# A nanobody against CTP synthetase, swap by swap

The starting design is a nanobody that lies across a strand of CTP synthetase from Halobacteria and reaches the loops and helix beside it.

Target sequence: MTVLITGPDEDGLGDALTDLGIDLVRLNGVATRDSIVDAGIDSADTLVLTDMDDASIIPVAREENPEVRIVTYSRDSLPEYARGQTDLAVDPALLTADVVAEELAEQ

Starting nanobody: EVQLVESGGGVVQPGGSLRLSCAASGFTFSSYSMSWVRQAPGKGPEWVSSILAKINLTLYADSVKGRFTISRDNSKNTLYLQMNSLRPEDTALYYCARDVFAGYVEDIDVSSQGTLVTVSS

Backbone model:
């Protein structure tokens, strides 16, 4: 299982996935079509976003990989334009990174 | 027109059980994640549980985990919430919602009447 993560890992989901042995690719800086392609979005199982300022990448990621699982883990809510293309949006205040990572890994 | 109609609420004693139903119409039910949200008297809305369309996951608020079970029947366009071991603090108006994700209660599109659950001795 390969997971791409973009945005800060302040709430610890990236670290929790790594602790479970998930193959995690961390993107630095602003997520763009070029950066997610370079990181391997076309073969990734899951894309995690933690910064909703980058939510515009969600439809782009869907175009690059129609089967990718798209997950947000941010204290900010998902913008309306991205709701139909996002598989899971979780508020870190509600579910801890360990719980979410375990659920994602069971796939 | 999207419609969500809740049913199955009622008055039960602590420790009792109820099963809520949410009949959906006006959209392709199987394509959407679905959630239960509740609102206790005098309080803001509280996310209870979600069941996802594309990934085979169910999620629960800590306050109901182990007691409530969300499920869906895509052939009947119906969402369910099995509520066991009910407590007085579960007293609330329960709504189902489309496109609701875990934890973002202020984003919930509540377009239905809900079904009232009262847990009292």
């Amino acid at each position: 299982m390969t997971v791409l993560i973009t945005g800060p890992d302040e709430d610890g989901l990236g670290d929790a996935l790594t602790d479970l042995g998930i193959d995690l690719v961390r993107l630095n800086g602003v997520a763009t079509r070029d950066s997610i392609v370079d990181a391997g979005i076309d073969s990734a199982d899951t894309l995690v976003l933690t910064d909703m300022d980058d939510a515009s990448i969600i439809p782009v990621a869907r175009e690059e990989n129609p089967e990718v699982r798209i997950v947000t883990y941010s204290r900010d809510s998902l913008p309306e334009y991205a709701r139909g293309q996002t598989d899971l949006a979780v508020d870190p205040a509600l579910l801890t990174a360990d719980v979410v990572a375990e659920e994602l890994a069971e796939q | 027109e999207v419609q969500l109609v809740e049913s199955g609420g009622g008055v039960v004693q602590p420790g009792g059980s109820l099963r809520l139903s949410c009949a959906a119409s006006g959209f392709t039910f199987s394509s959407y994640s679905m959630s239960w949200v509740r609102q206790a008297p005098g309080k803001g809305p509280e996310w209870v549980s979600s069941i996802l369309a594309k990934i085979n996951l169910t999620l629960y608020a800590d306050s109901v985990k182990g007691r409530f079970t969300i499920s869906r029947d895509n052939s009947k366009n119906t969402l369910y919430l099995q509520m066991n071991s009910l407590r007085p603090e579960d007293t609330a108006l329960y709504y189902c919602a489309r496109d609701v994700f875990a934890g973002y209660v202020e984003d919930i599109d509540v377009s239905s009447q809900g079904t009232l659950v009262t847990v009292s001795s």

The backbone of binder Ala102 hydrogen-bonds to that of target strand residues Ala89 and Asp91. Nearby, binder Tyr104 bonds to the target backbone, and binder Phe101 and Asp107 meet target Arg83. Binder Trp47, Leu52 and Leu59 cover a hydrophobic patch formed by target Leu88, Leu94 and Leu95.

All structures and binding outcomes here are computed, not measured. Numbering runs sequentially along each chain rather than by an antibody scheme. Each step modifies the best nanobody so far, called the current lead, and is compared with it.

## Step 1: Lys54→Ser/Asn56→Asp/Tyr104→Glu

These swaps are predicted to weaken binding and are dropped. The variant cannot be placed reliably on the target. Binder Tyr104 lies against target Asp76 and Asp91, so glutamate may bring repulsion as well as removing the ring, though its effect is not isolated.

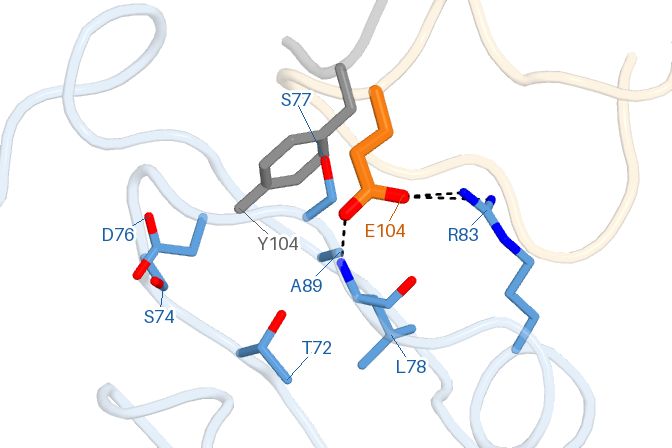
Tyr104→Glu near target Ser74, Asp76 and Ser77, with the old side chain gray, the new one orange and target residues blue. Here and below, any dashes link polar atoms that lie close in one sampled model; only those that persist from model to model count as bonds in the text.

## Step 2: Ile55→Arg/Phe101→Arg

The double arginine variant is expected to be a weaker binder. In the current lead, binder Ile55 touches target Arg69 and Gln107, while binder Phe101 rests against target Arg83. Both swaps could put like charges together, but without a dependable pose the cause stays open.

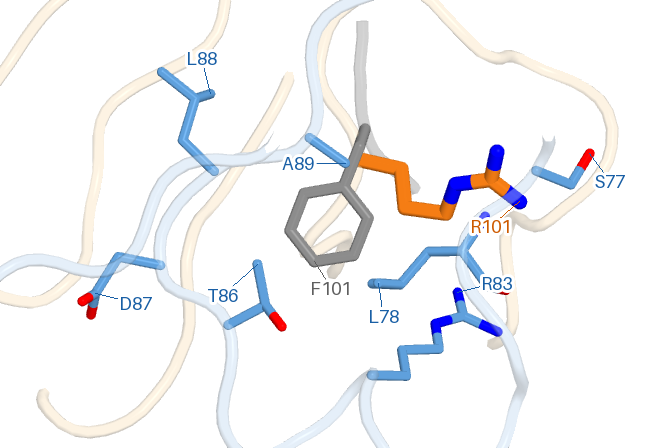
Phe101→Arg beside target Arg83, Asp87 and Ala89.

## Step 3: Leu59→Trp/Phe101→Thr

This pair brings a predicted loss, and its placement is uncertain. Binder Leu59 fits among target Leu88, Leu95 and Glu103, where tryptophan may be too bulky. Threonine also offers target Arg83 less surface than phenylalanine does.

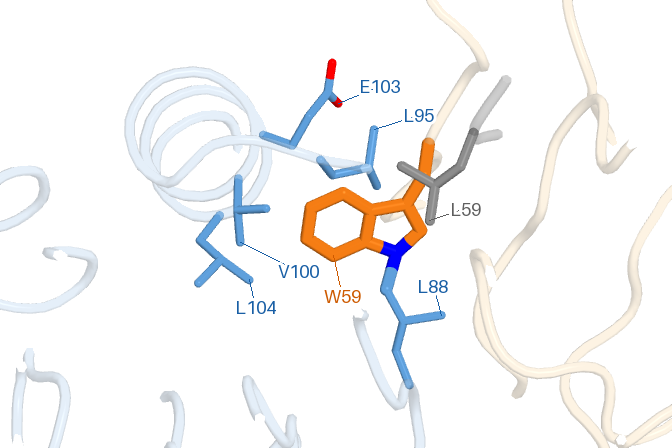
Leu59→Trp among target Leu88, Leu95 and Glu103.

## Step 4: Gly103→Arg/Asp107→Ser

Binding is predicted to weaken, and no clear arrangement emerges. Binder Asp107 has a hydrogen bond to target Ser77 and a salt bridge to target Arg83, and neutral serine cannot keep that bridge. Replacing glycine may also constrain the binder's loop.

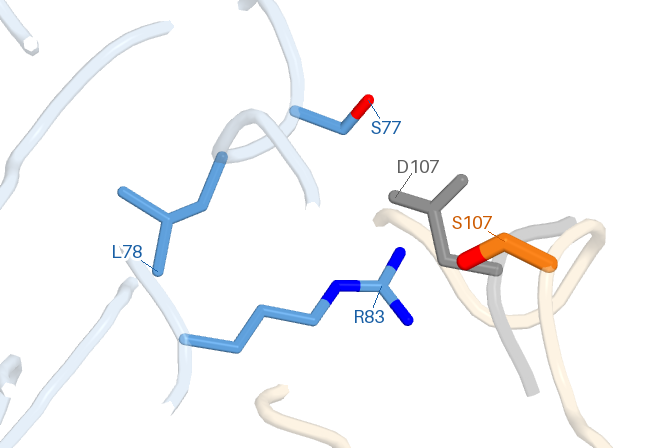
Asp107→Ser, laid onto the earlier design's pose, near target Ser77 and Arg83.

## Step 5: Thr58→Lys/Asp109→Glu

Predicted binding is essentially unchanged, so the starting design remains the current lead. Neither original residue holds a steady contact. The new lysine only grazes target Glu103, and the glutamate stays free. Binder Asn56 and Leu57 pick up contacts with target Gln107, without evident benefit.

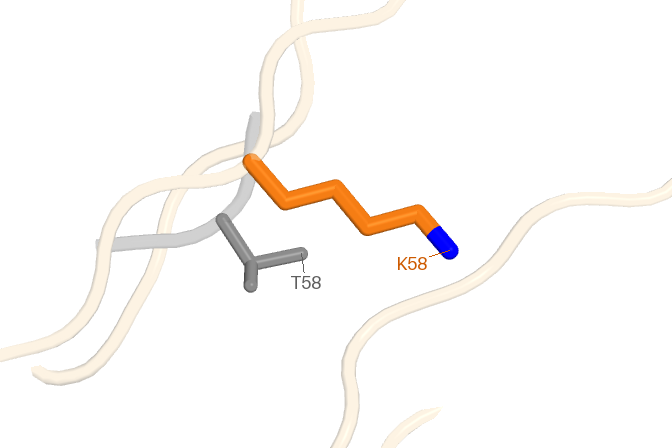
Thr58→Lys, with no target residue close enough to draw.

## Step 6: Leu57→Ile/Gly103→Glu

The result is a predicted loss, with no trustworthy pose. Binder Leu57 leans on target Glu103, and isoleucine's different branching may fit less well. Binder Gly103 skims target Asp91 and Leu94, probably poor neighbors for an acid.

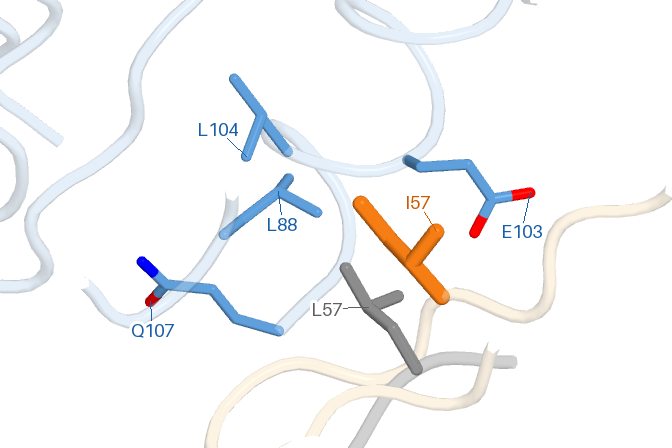
Leu57→Ile near target Leu88, Glu103 and Gln107.

## Step 7: Asn56→Gln/Ala102→Leu/Gly103→Leu

This variant is expected to be a weaker binder, and its position is unresolved. Binder Asn56 has no steady contact to lose, but binder Ala102 pairs with the target strand. Backbone pairing needs a close approach, which two leucines may obstruct.

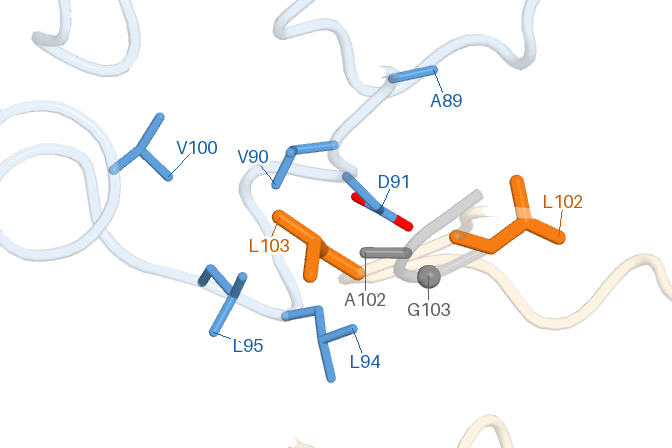
Ala102→Leu/Gly103→Leu, laid onto the earlier design's pose, by target Ala89, Val90 and Asp91.

## Step 8: Ser33→Lys/Tyr104→Arg

These swaps are predicted to weaken binding, leaving no credible pose. Binder Ser33 only brushes target Asp87, whereas binder Tyr104 bonds to the backbone of target Ser74, Val90 and Asp91. Positive charge near target acids may not make up for the tyrosine's fit.

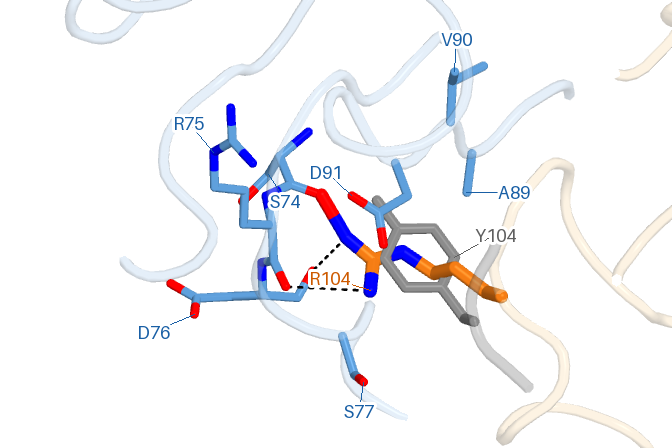
Tyr104→Arg near target Ser74, Asp76 and Asp91.

## Step 9: Leu52→Ser/Ile55→Arg

This pair gives a large predicted gain and becomes the current lead. Binder position 52 trades contact with target Leu88 for target Asp87, a reasonable neighbor for serine. Binder Arg55 gives up isoleucine's contacts with target Arg69 and Gln107 and finds no steady partner.

Meanwhile, the backbone of binder Asn56 bonds to target Arg69, and binder Leu57 reaches target Leu88. Binder Tyr104 loses its bond to target Asp91, and binder Asp107 its salt bridge. The loop around the swaps may settle better, but the contacts do not fully explain so large a gain.

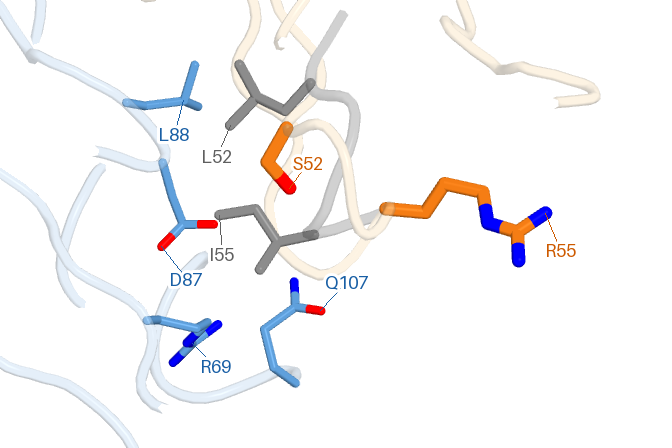
Leu52→Ser/Ile55→Arg with target Arg69, Asp87, Leu88 and Gln107.

## Step 10: Lys54→Arg/Phe101→Arg

The outcome is a predicted loss, so neither swap is kept. Binder Arg54 adds a salt bridge to target Asp87 but stays near the like charge of target Arg62. Binder position 101 leaves target Arg83 and bridges to target Asp91. Elsewhere, binder Ser33 and Asn56 lose hydrogen bonds, and binder Trp47 parts from target Leu94. Those losses may outweigh the new bridges.

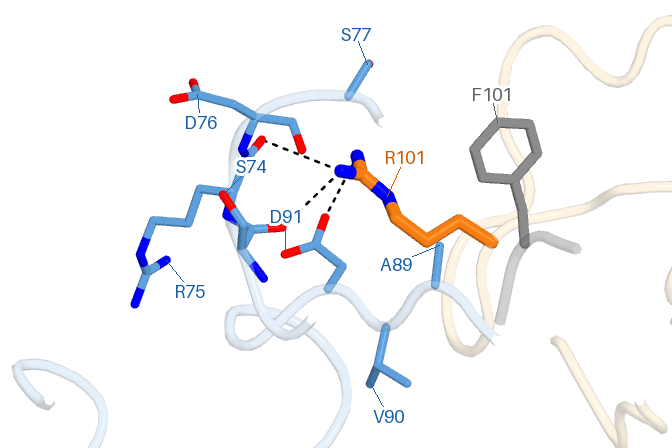
Phe101→Arg near target Ser74, Arg75 and Asp91.

## Step 11: Ser33→Gln/Asn56→Gly/Phe101→Arg

This variant is expected to be a stronger binder, and all three swaps carry forward. Binder Ser33 bonds to the backbone of target Asp87; the longer glutamine instead bonds to that of target Ala89 and lies against Leu88. Binder Gly56 gives up asparagine's hold on target Arg69. Binder Arg101 bridges to target Asp91 and hydrogen-bonds along target Ser74 to Ser77, an oxygen-rich stretch suited to arginine.

The pose shifts, bringing binder Tyr32 against target Arg83 and Gly84. Since Phe101→Arg also appears in two losing variants, its value probably depends on the accompanying swaps.

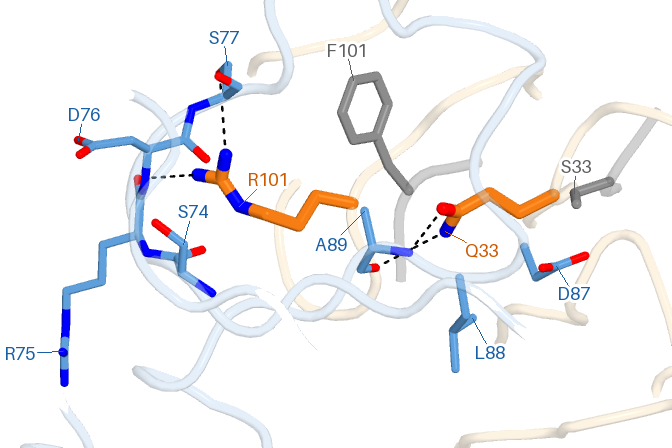
Ser33→Gln/Phe101→Arg with target Ser74 to Ser77 and Asp87 to Ala89.

## Step 12: Lys54→Arg/Thr58→Lys

Predicted binding holds about level, and the current lead stays. Binder Arg54 gains a salt bridge to target Asp87, while binder position 58 loses its side-chain bond to target Glu103 and keeps its backbone bond. The effects may cancel, or both may be small.

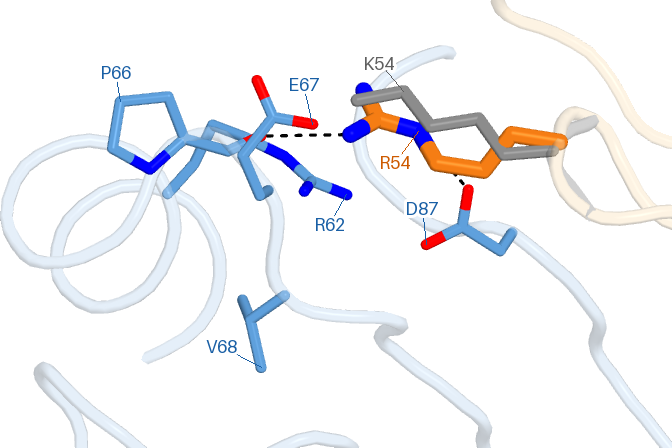
Lys54→Arg near target Arg62, Pro66 and Asp87.

## Step 13: Ser31→Tyr/Leu57→Asn

Together these are predicted to strengthen binding, and both join the current lead. Binder position 31 remains at the fringe, near target Gly84 and Thr86. At binder position 57, leucine touches a partly polar surface, and asparagine now hydrogen-bonds to target Arg69 and Glu103 there. Binder Leu59 also regains target Leu88. The polar match is a plausible reason, though neither swap is tested alone.

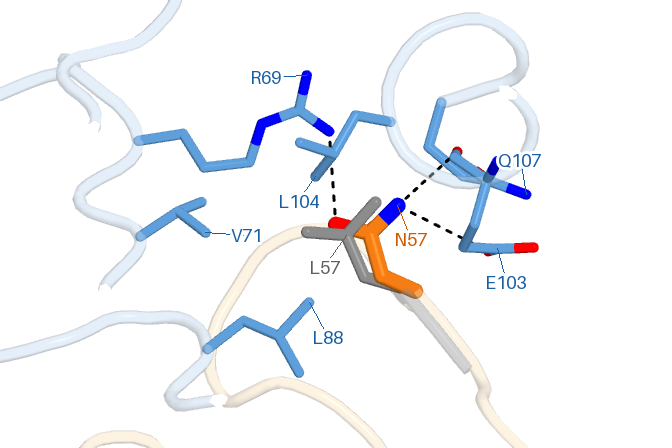
Leu57→Asn among target Arg69, Glu103 and Gln107.

## Step 14: Tyr104→Ser/Asp107→Lys

A large predicted loss follows, with no settled pose. Serine removes the ring that rests on target Asp91. Lysine replaces the acid bonded to target Ser77 with a longer side chain that cannot accept that hydrogen bond.

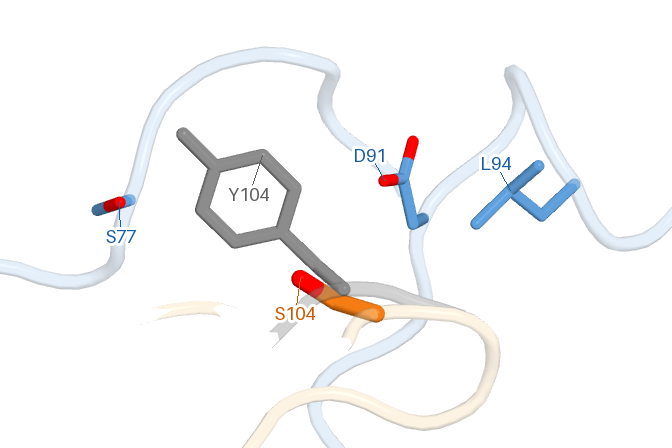
Tyr104→Ser near target Ser77, Asp91 and Leu94.

## Step 15: Gly56→Ser/Ala102→Trp

This variant is expected to be a far weaker binder and cannot be positioned with confidence. Binder Gly56 has only glancing contact, but binder Ala102 sits against target Val90. Tryptophan could pry the paired backbones apart, as leucine may in step 7.

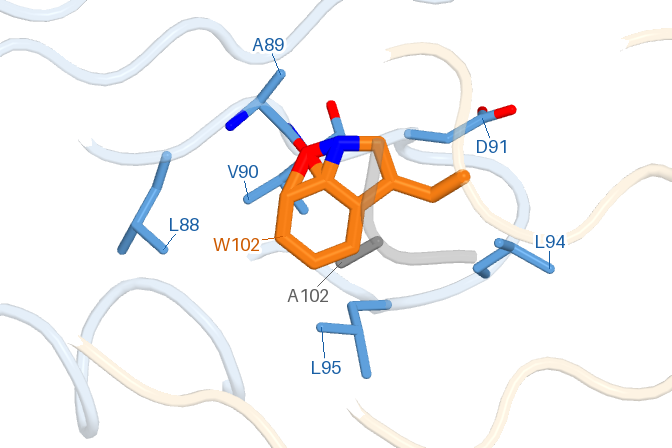
Ala102→Trp by target Ala89, Val90 and Asp91.

## Step 16: Ser52→Tyr/Gly56→Glu/Tyr104→His

These swaps are predicted to weaken binding greatly, and the pose is undetermined. Tyrosine may crowd target Asp87 and Leu88 where serine fits, glutamate may repel target Glu103, and histidine offers target Asp91 a smaller ring. Their shares cannot be separated.

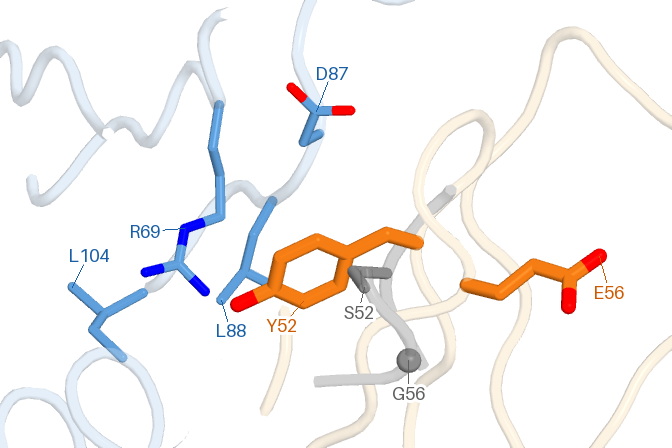
Ser52→Tyr/Gly56→Glu near target Arg69, Asp87 and Leu88.

## Step 17: Asp107→Tyr/Asp109→Glu

The predicted loss is large, and the current lead stands. Neither new residue contacts the target steadily, so binder Asp107's bond to target Ser77 and binder Asp109's salt bridge to target Arg83 both disappear. Asp109→Glu is tolerated in step 5, when that position has no partner. Length may matter now, or the tyrosine may be responsible.

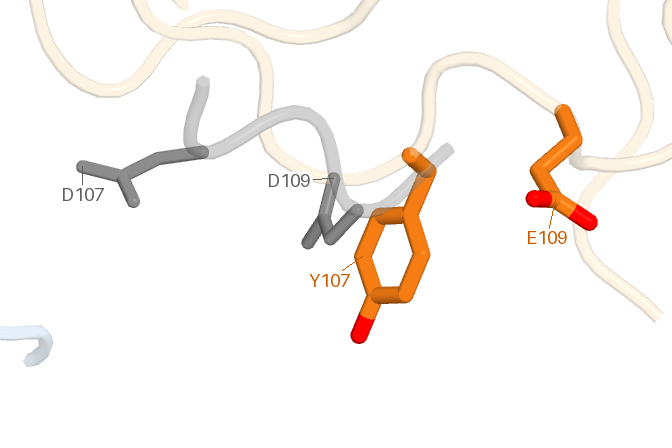
Asp107→Tyr/Asp109→Glu, with the old binder laid onto the new pose and no target residue close enough to draw.

## What this target wants from a binder

The best design overall comes from step 13 and is expected to be a far stronger binder than the start. It carries Ser31→Tyr/Ser33→Gln/Leu52→Ser/Ile55→Arg/Asn56→Gly/Leu57→Asn/Phe101→Arg, and its interface is modelled with confidence.

Final nanobody: EVQLVESGGGVVQPGGSLRLSCAASGFTFSYYQMSWVRQAPGKGPEWVSSISAKRGNTLYADSVKGRFTISRDNSKNTLYLQMNSLRPEDTALYYCARDVRAGYVEDIDVSSQGTLVTVSS

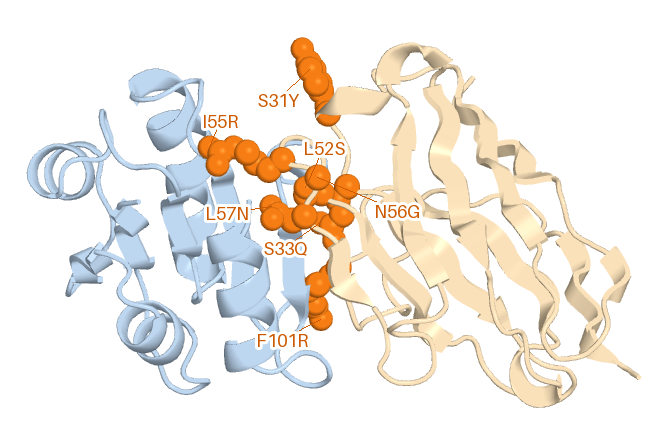
The whole final complex, with the target pale blue, the binder pale orange and side chains that differ from the start as orange spheres.

The predictions favor hydrogen bonds to the target backbone between Asp87 and Asp91, made by binder Gln33, Ala53 and Ala102, with small residues at binder positions 52, 102 and 103. Hydrophobic binder Trp47 and Leu59 cover the target's leucine patch, and binder Tyr104 keeps a ring against target Asp91.

Around that core, they favor matched polar partners: binder Arg101 with target Asp91, binder Arg55 with target Asp45, and binder Asn57 with target Arg69 and Glu103. Short acids at binder positions 107 and 109 meet target Ser77 and Arg83.

They disfavor bulk at binder positions 102 and 103, replacing binder Tyr104 or Asp107, and adding salt bridges at the expense of existing contacts. Every swap is tried in combination, so these preferences are firmer for groups of residues than for any single one.